The target is a bacterial YkgJ family cysteine cluster protein.

Target sequence: MQKDILVFKDLENLFDLADRAVADVQKRYSKEVRCKKGCNDCCYAVFDISLIEALYIRHHFDSLGRKQRRAALNIAKKALKSWNNLATTQADLLSFARIRCPLLTDSGECACYKARPINCRTYGIPTVIDNKSHVCGLSGFEQGKTYPALNLEPLQRRLYELSVKLENKDKDLGKGRWPVAAALLGTIVYV

Starting binder: NLNFSGDPSSPEGLKKAYKLREKEDISKEMKKAQKKRAKQRRKQLEKEGYSEKEIEKILDREMRNNAPFFYQRKYNALLVEAFQ

Co-folded model of the target and the binder:
Amino acid sequence: MQKDILVFKDLENLFDLADRAVADVQKRYSKEVRCKKGCNDCCYAVFDISLIEALYIRHHFDSLGRKQRRAALNIAKKALKSWNNLATTQADLLSFARIRCPLLTDSGECACYKARPINCRTYGIPTVIDNKSHVCGLSGFEQGKTYPALNLEPLQRRLYELSVKLENKDKDLGKGRWPVAAALLGTIVYV
Amino acid sequence: NLNFSGDPSSPEGLKKAYKLREKEDISKEMKKAQKKRAKQRRKQLEKEGYSEKEIEKILDREMRNNAPFFYQRKYNALLVEAFQ
Repeated sequence: MQKDILVFKDLENLFDLADRAVADVQKRYSKEVRCKKGCNDCCYAVFDISLIEALYIRHHFDSLGRKQRRAALNIAKKALKSWNNLATTQADLLSFARIRCPLLTDSGECACYKARPINCRTYGIPTVIDNKSHVCGLSGFEQGKTYPALNLEPLQRRLYELSVKLENKDKDLGKGRWPVAAALLGTIVYV
Repeated sequence: NLNFSGDPSSPEGLKKAYKLREKEDISKEMKKAQKKRAKQRRKQLEKEGYSEKEIEKILDREMRNNAPFFYQRKYNALLVEAFQ
């Protein structure tokens, strides 16, 4: 309990750092960044998250109203089924699938916006990891041009460190990756 | 000016000047997956009545939106190995 609260503080600090770096790029490249209210394209991108991110988003999810939680869990069941089907039959296509995030509300907003994982926070600007760059296809960033890309390596390394540190009794759990839907549906036990 | 500090605990140190790459930087397995995805998606869009020009624009956008996930999964696996 107290240990988990302290680790979430470190995660929140990491989110703030990432958000400030993203804001810098958004200010400088306002013509290229096309994220705006009503755009939820990133909410259909398929990715997994660290244990610490899964626990944090679950923590916020559990504080939502009953109606909102029920709606999200229904979508999560559908999303996890789609994920599992692709993972077992067409694993090479999983990363290119479009699967609705269970936290995307019918109003087009994220139900747990403050608890968004790193990938959601960085989606709208150029990012780089393993010497490969990526941008949202709806953005105005052009292939072949040089931009300030957000380096995902130190962010992902820190997320891993926080996840392993959080899991004292089973360190292998902290090495795991979770789709958001699994975080909402599954029982993730932490100490 | 794209000259950033090296301190990864600062917003400036998290950023790097980087030339955005075309798809040629991806593995053969990822190229095959993108081609399969695009072929399946094209058939769906044709059934829905989109023009060839519209389909090419949609496919270009959608393929870009999925690429970060694939690289992150491979990087996370390498990170796990490095801590053993």

All structures and outcomes here are computed rather than measured, with each effect judged by comparing predicted interfaces.

## Trial 1: K15I

K15I, in the binder's first helix, is predicted to boost binding, and this variant becomes the reference. Lys15 forms a salt bridge with target Asp24, whereas isoleucine lies against target Ala21, Pro148 and Leu150. Covering that nonpolar patch is probably worth more than the charge pair.

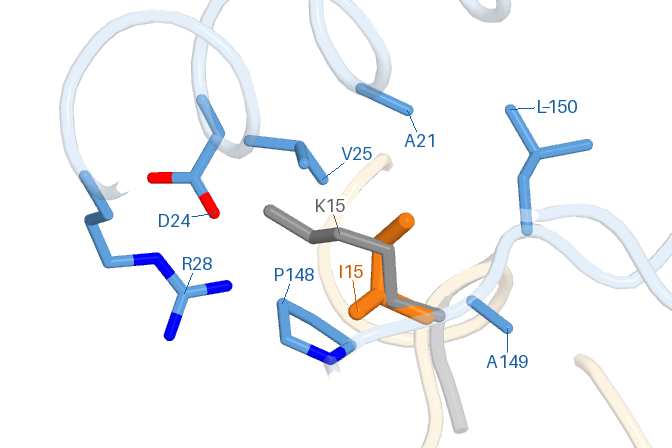
K15I, with the old side chain gray, the new one orange, and target residues including Ala21, Asp24, Pro148 and Leu150 blue. Dashes in these pictures mark polar contacts in a single prediction; only those that persist from model to model count as bonds in the text.

## Trial 2: A17L/R37Y

A17L/R37Y leaves predicted binding about the same, so the reference stands. In helix 1, Leu17 rests on target Thr146 and Pro148, which alanine only grazes. In helix 2, Tyr37 keeps arginine's contact with target Phe96 and hydrogen-bonds to its backbone, but a salt bridge elsewhere disappears.

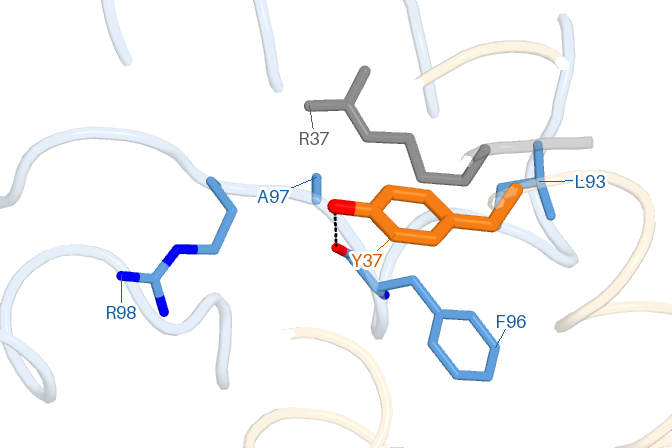
R37Y beside target Leu93, Phe96 and Arg98.

## Trial 3: M30F/R37Y/N66A

With M30F/R37Y/N66A the modelled interaction gets stronger, and all three mutations are kept. Phe30 and Tyr37 bring aromatic rings from helix 2 against target Phe96. In helix 3, Ala66 trades asparagine's hydrogen bond to the target's Val46 backbone for packing against Ser95 and Phe96. A snugger enclosure of Phe96 may be responsible, though no single mutation can take the credit.

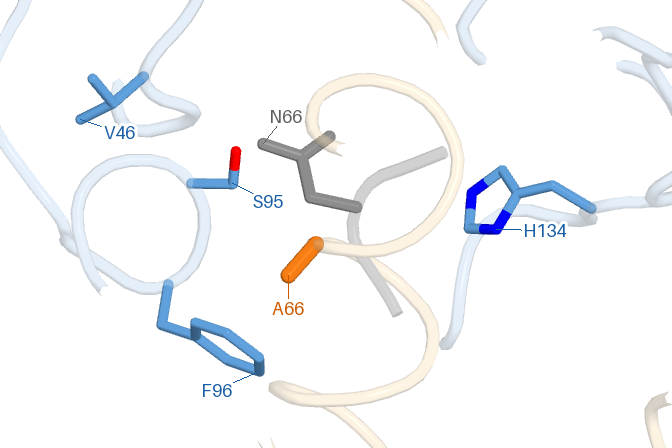
N66A among target Val46, Ser95, Phe96 and His134.

## Trial 4: S10F/Y18L/N76E

S10F/Y18L/N76E is predicted to diminish binding sharply and is dropped. The binder shifts: Phe10, in a loop, gains contacts around target Leu17, while Leu18 in helix 1 loses tyrosine's contact with target Val128. In helix 3, Glu76 gives up asparagine's hydrogen bond to target Gln156 and its contact with Arg177. Either loss could contribute.

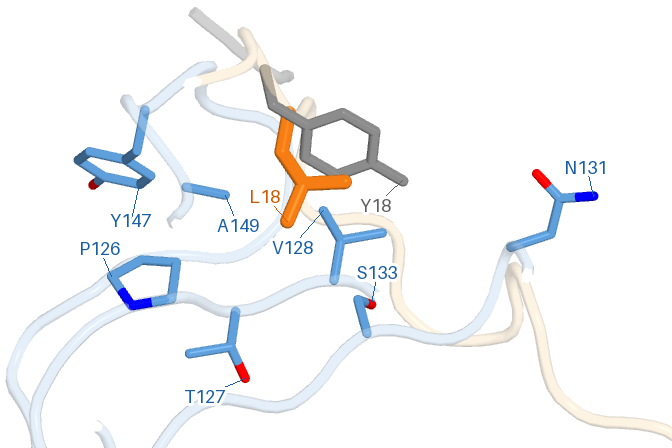
Y18L near target Val128, Ser133, Tyr147 and Ala149.

## Trial 5: E22D

E22D is predicted to be harmless, but is not adopted. Both acidic side chains merely brush target Gln143 from helix 1, so shortening this one presumably has little to disturb.

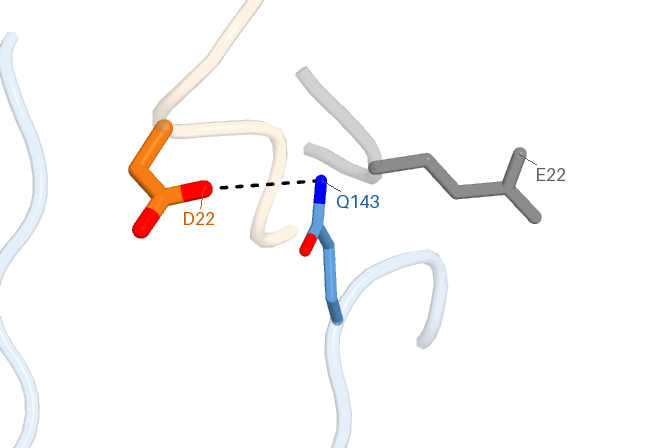
E22D near target Gln143, with the old binder laid onto the new pose.

## Trial 6: P68Y/Q72H

P68Y/Q72H, in helix 3, makes no appreciable difference to predicted binding, and the reference stays. Tyr68 reaches beyond proline's contact with target His134 to hydrogen-bond with Thr127, while position 72 switches its hydrogen bond from target Gln156 to Asn119. Contacts lost around target Phe96 may offset the gains.

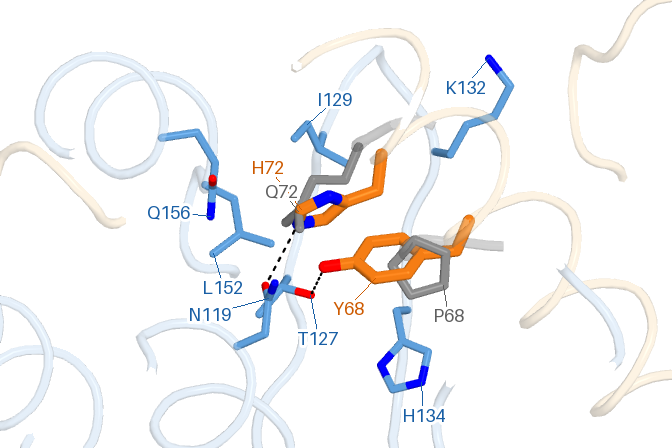
P68Y/Q72H with target Asn119, Thr127, His134 and Gln156.

## Trial 7: F4L/R73Y

The F4L/R73Y variant is expected to be a much weaker binder and is discarded. Phe4, in the N-terminal loop, touches target Asn151. Arg73, in helix 3, forms a salt bridge with target Asp48 and hydrogen bonds to Ser95 and the Val46 backbone. Neither replacement holds a steady contact. Losing arginine's polar network seems the likelier cause, but the two effects are not separated.

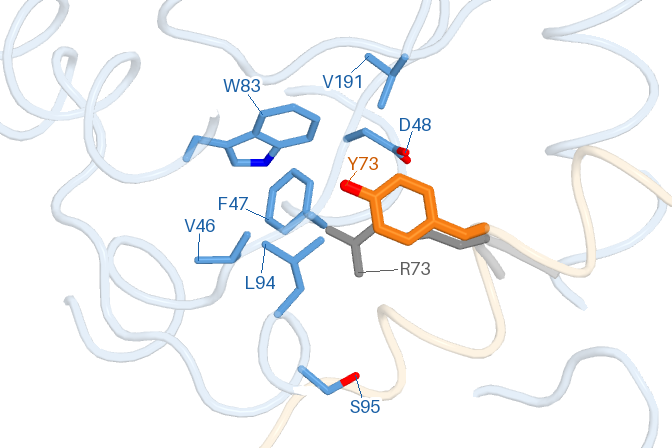
R73Y near target Val46, Asp48, Leu94 and Ser95.

## Trial 8: F4Y/P68Y

With F4Y/P68Y the modelled interaction holds level, and neither mutation is kept. Tyr4 preserves phenylalanine's contact with target Asn151. Tyr68 adds target Thr127 and Leu152 to the His134 contact, again enlarging its footprint without a net benefit.

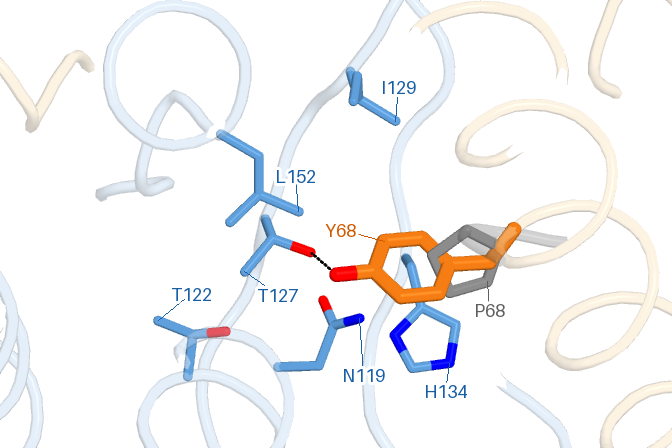
P68Y beside target Thr127, His134 and Leu152.

## Trial 9: L20Q/R21V

L20Q/R21V, in helix 1, is predicted to be neutral and is set aside. Gln20 exchanges leucine's packing against target Phe141 and Tyr147 for a hydrogen bond to Ser133, while Val21 makes backbone hydrogen bonds that arginine lacks. Position 20 keeps its main-chain bonds to target Gly144 and Lys145, which may explain its tolerance.

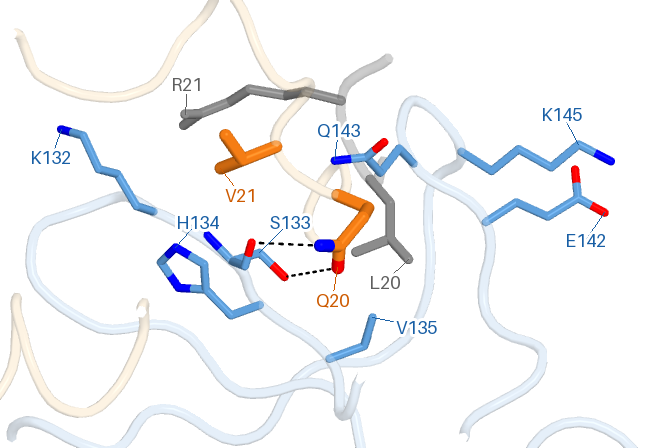
L20Q/R21V along target Ser133, Val135, Gln143 and Lys145.

## Trial 10: K36Y

K36Y, in helix 2, changes neither predicted binding nor the reference. Tyrosine retains the contact with target Leu93 but forfeits lysine's salt bridge to Asp92, suggesting that this charge pair is dispensable.

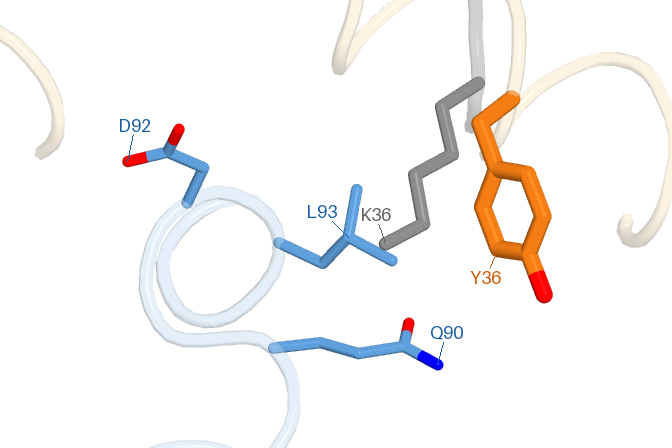
K36Y beside target Gln90, Asp92 and Leu93.

## Trial 11: Q34Y

Q34Y is expected to bind about as well as the reference and is not retained. Glutamine and tyrosine both lean on target Phe96 from helix 2. Binder Ala33 and Met63 lose touch with that ring, so another aromatic may simply redistribute the packing.

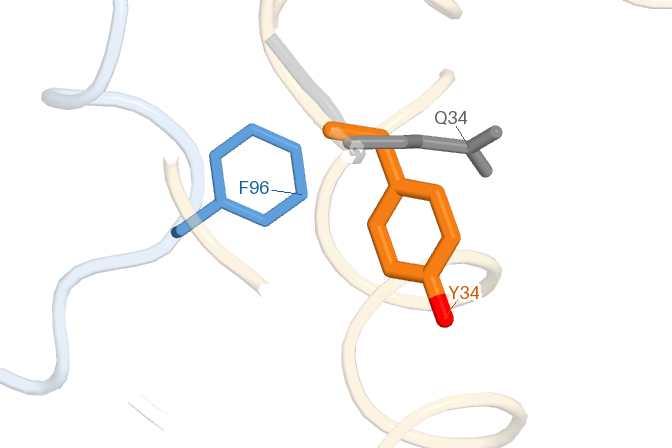
Q34Y next to target Phe96.

## Trial 12: Y71S

Y71S, in helix 3, is predicted to be harmless, leaving the reference in place. Tyrosine lies against target Lys132, whereas serine hydrogen-bonds to target His134. The new polar contact may compensate for the missing ring.

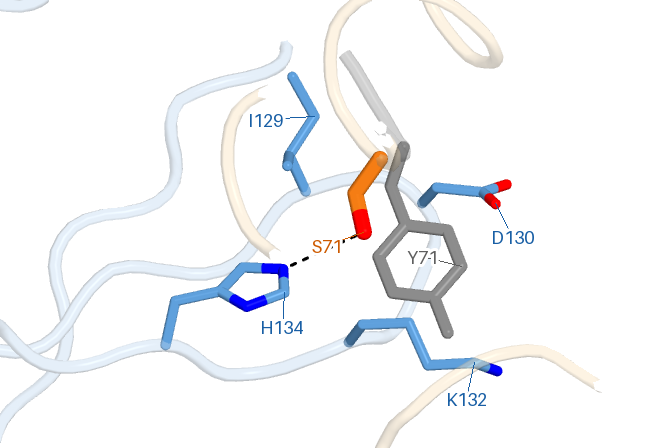
Y71S near target Lys132 and His134.

## Trial 13: E22F/A66L/Y75L

The modelled interaction for E22F/A66L/Y75L gets weaker, and the set is dropped. Phe22 gains contacts around target Gln143, and Leu75 in helix 3 keeps tyrosine's target partners, Ile129, Glu153 and Gln156. Leu66 loses alanine's seat on target Ser95 and Phe96. It may be too bulky there, although the smaller side chain at 75 could also matter.

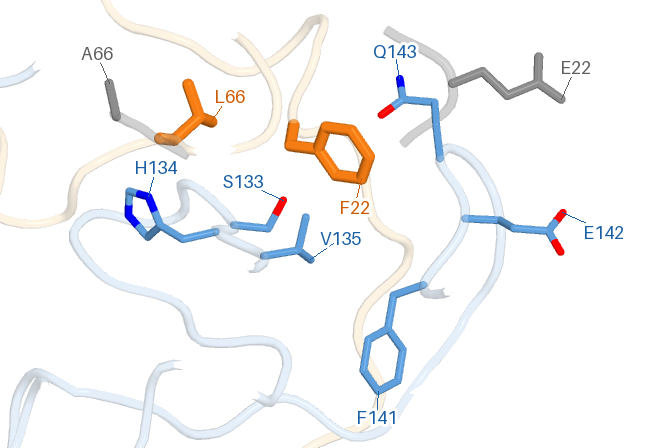
E22F/A66L near target His134, Val135 and Gln143, with the old binder laid onto the new pose.

## Trial 14: R21M

R21M is predicted to be helpful and joins the reference. Arginine only skims target Ser133 and Gln143, and methionine is similarly marginal beside target Asp130 and Glu153. The binder repositions, with its Pro11 leaving the patch around target Leu17 and its Pro8 meeting target Glu161. Methionine's own contacts do not explain the gain.

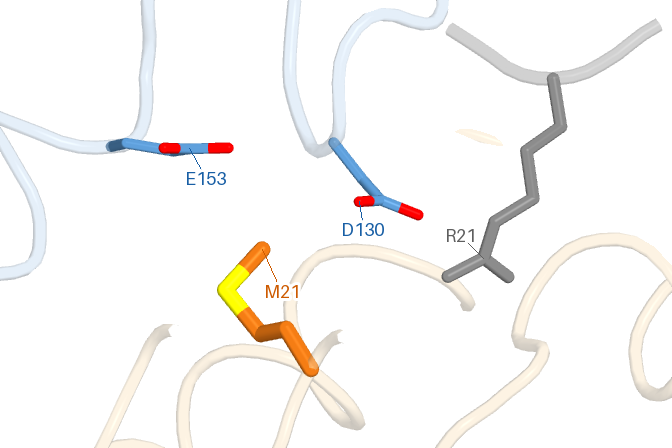
R21M near target Asp130 and Glu153, with the old binder laid onto the new pose.

## Trial 15: I26A/A66P/R73K

I26A/A66P/R73K is predicted to be very harmful and is rejected. The pose moves, and Ala26 in helix 2 loses a glancing contact with target Asp130. Pro66 keeps target Phe96 but loses Ser95, and may strain helix 3. Lys73 lacks arginine's contacts with target Leu94 and Ser95, hinting that positive charge alone is insufficient there.

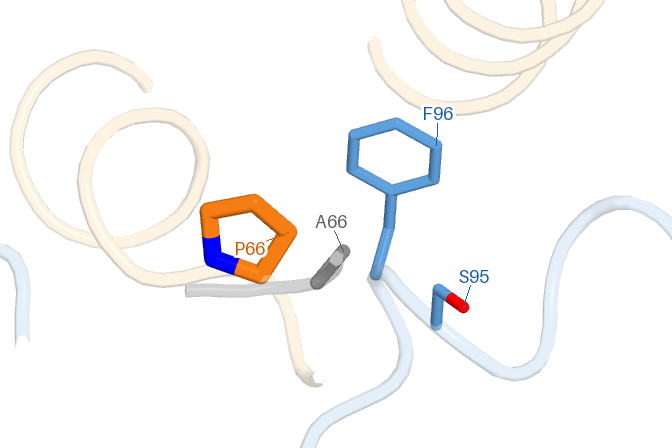
A66P beside target Ser95 and Phe96.

## Trial 16: A17L/Y75W

The A17L/Y75W variant is expected to be a stronger binder and becomes the reference. Leu17 scarcely reaches target Arg157. Trp75 gives up tyrosine's hydrogen bond to that residue but covers target Asp130 as well as Ile129, Glu153 and Gln156. The broader ring is the more plausible contributor, though the mutations arrive together.

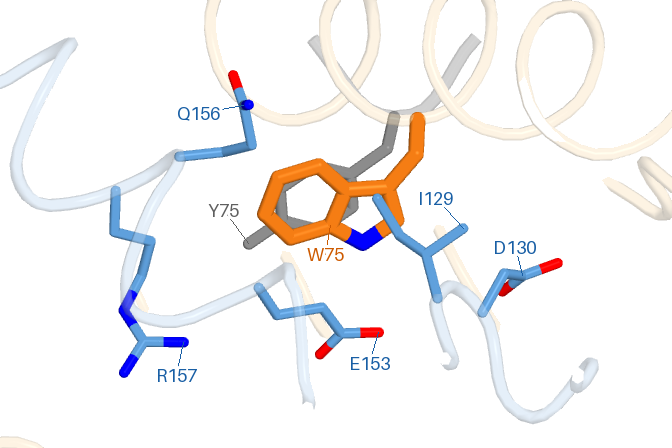
Y75W with target Ile129, Asp130, Glu153, Gln156 and Arg157.

## Trial 17: W75N

W75N is predicted to diminish binding greatly, so tryptophan stays. Of its target partners, asparagine retains only Ile129, and the binder shifts. This lone mutation shows that position 75 matters, probably because a large ring spans a surface that a short amide cannot.

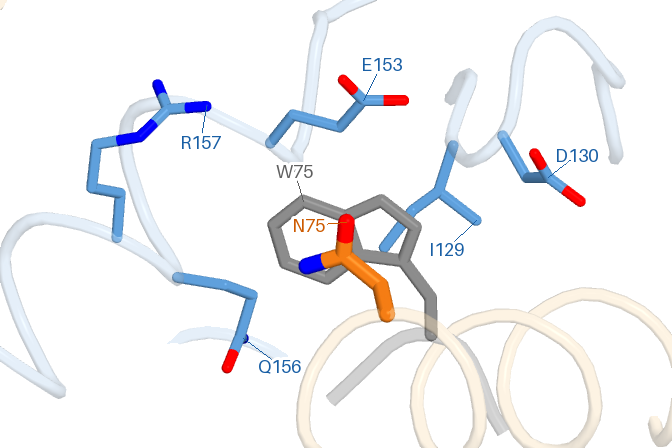
W75N with target Ile129, Asp130, Glu153 and Gln156.

## Trial 18: F30A/K36R

With F30A/K36R the modelled interaction gets far weaker, and the reference stands. Arg36 preserves lysine's contacts with target Asp92 and Leu93 and adds a hydrogen bond to Gln90. Ala30 hardly reaches target Phe96, and the pose changes, so lost aromatic packing is the likelier cause.

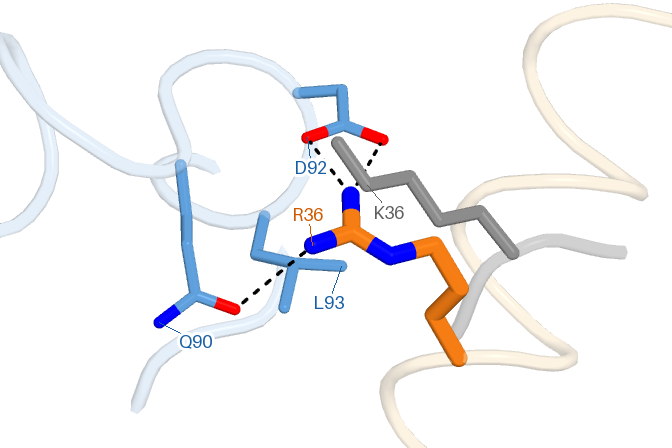
K36R beside target Gln90, Asp92 and Leu93.

## The final design and what the target wants

The best design comes from trial 16 and carries K15I/A17L/R21M/M30F/R37Y/N66A/Y75W. Its interface is confidently modelled, and it is expected to be a much stronger binder than the start.

Final sequence: NLNFSGDPSSPEGLIKLYKLMEKEDISKEFKKAQKKYAKQRRKQLEKEGYSEKEIEKILDREMRNAAPFFYQRKWNALLVEAFQ

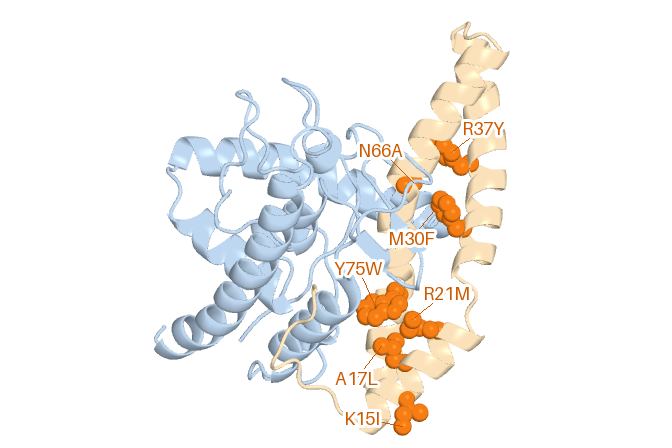
The final complex, with the target pale blue, the binder pale orange and side chains that differ from the start as orange spheres.

The predictions favor a binder that grips mainly through helices 2 and 3. Around target Phe96, they favor an aromatic residue at binder position 30, accompanied by Tyr37 and a small Ala66. Across target Ile129, Asp130, Glu153 and Gln156, they favor a broad ring such as Trp75. Binder Phe69 adds packing near target Phe47, as do Leu79, Val80 and Phe83 around target Tyr160, although these positions are never varied.

Binder Arg73 and Asn76 supply hydrogen bonds and appear worth keeping, on evidence from combined mutations only. In helix 1, nonpolar Ile15 and Met21 are favored over the original basic residues, though neither holds a firm target contact in the final pose.

The predictions argue against small side chains at 30 or 75 and, less certainly, against leucine or proline at 66. Extra aromatic bulk at 34, 36 or 68 brings no predicted gain, so a larger ring appears to help only where the target offers a surface that suits it.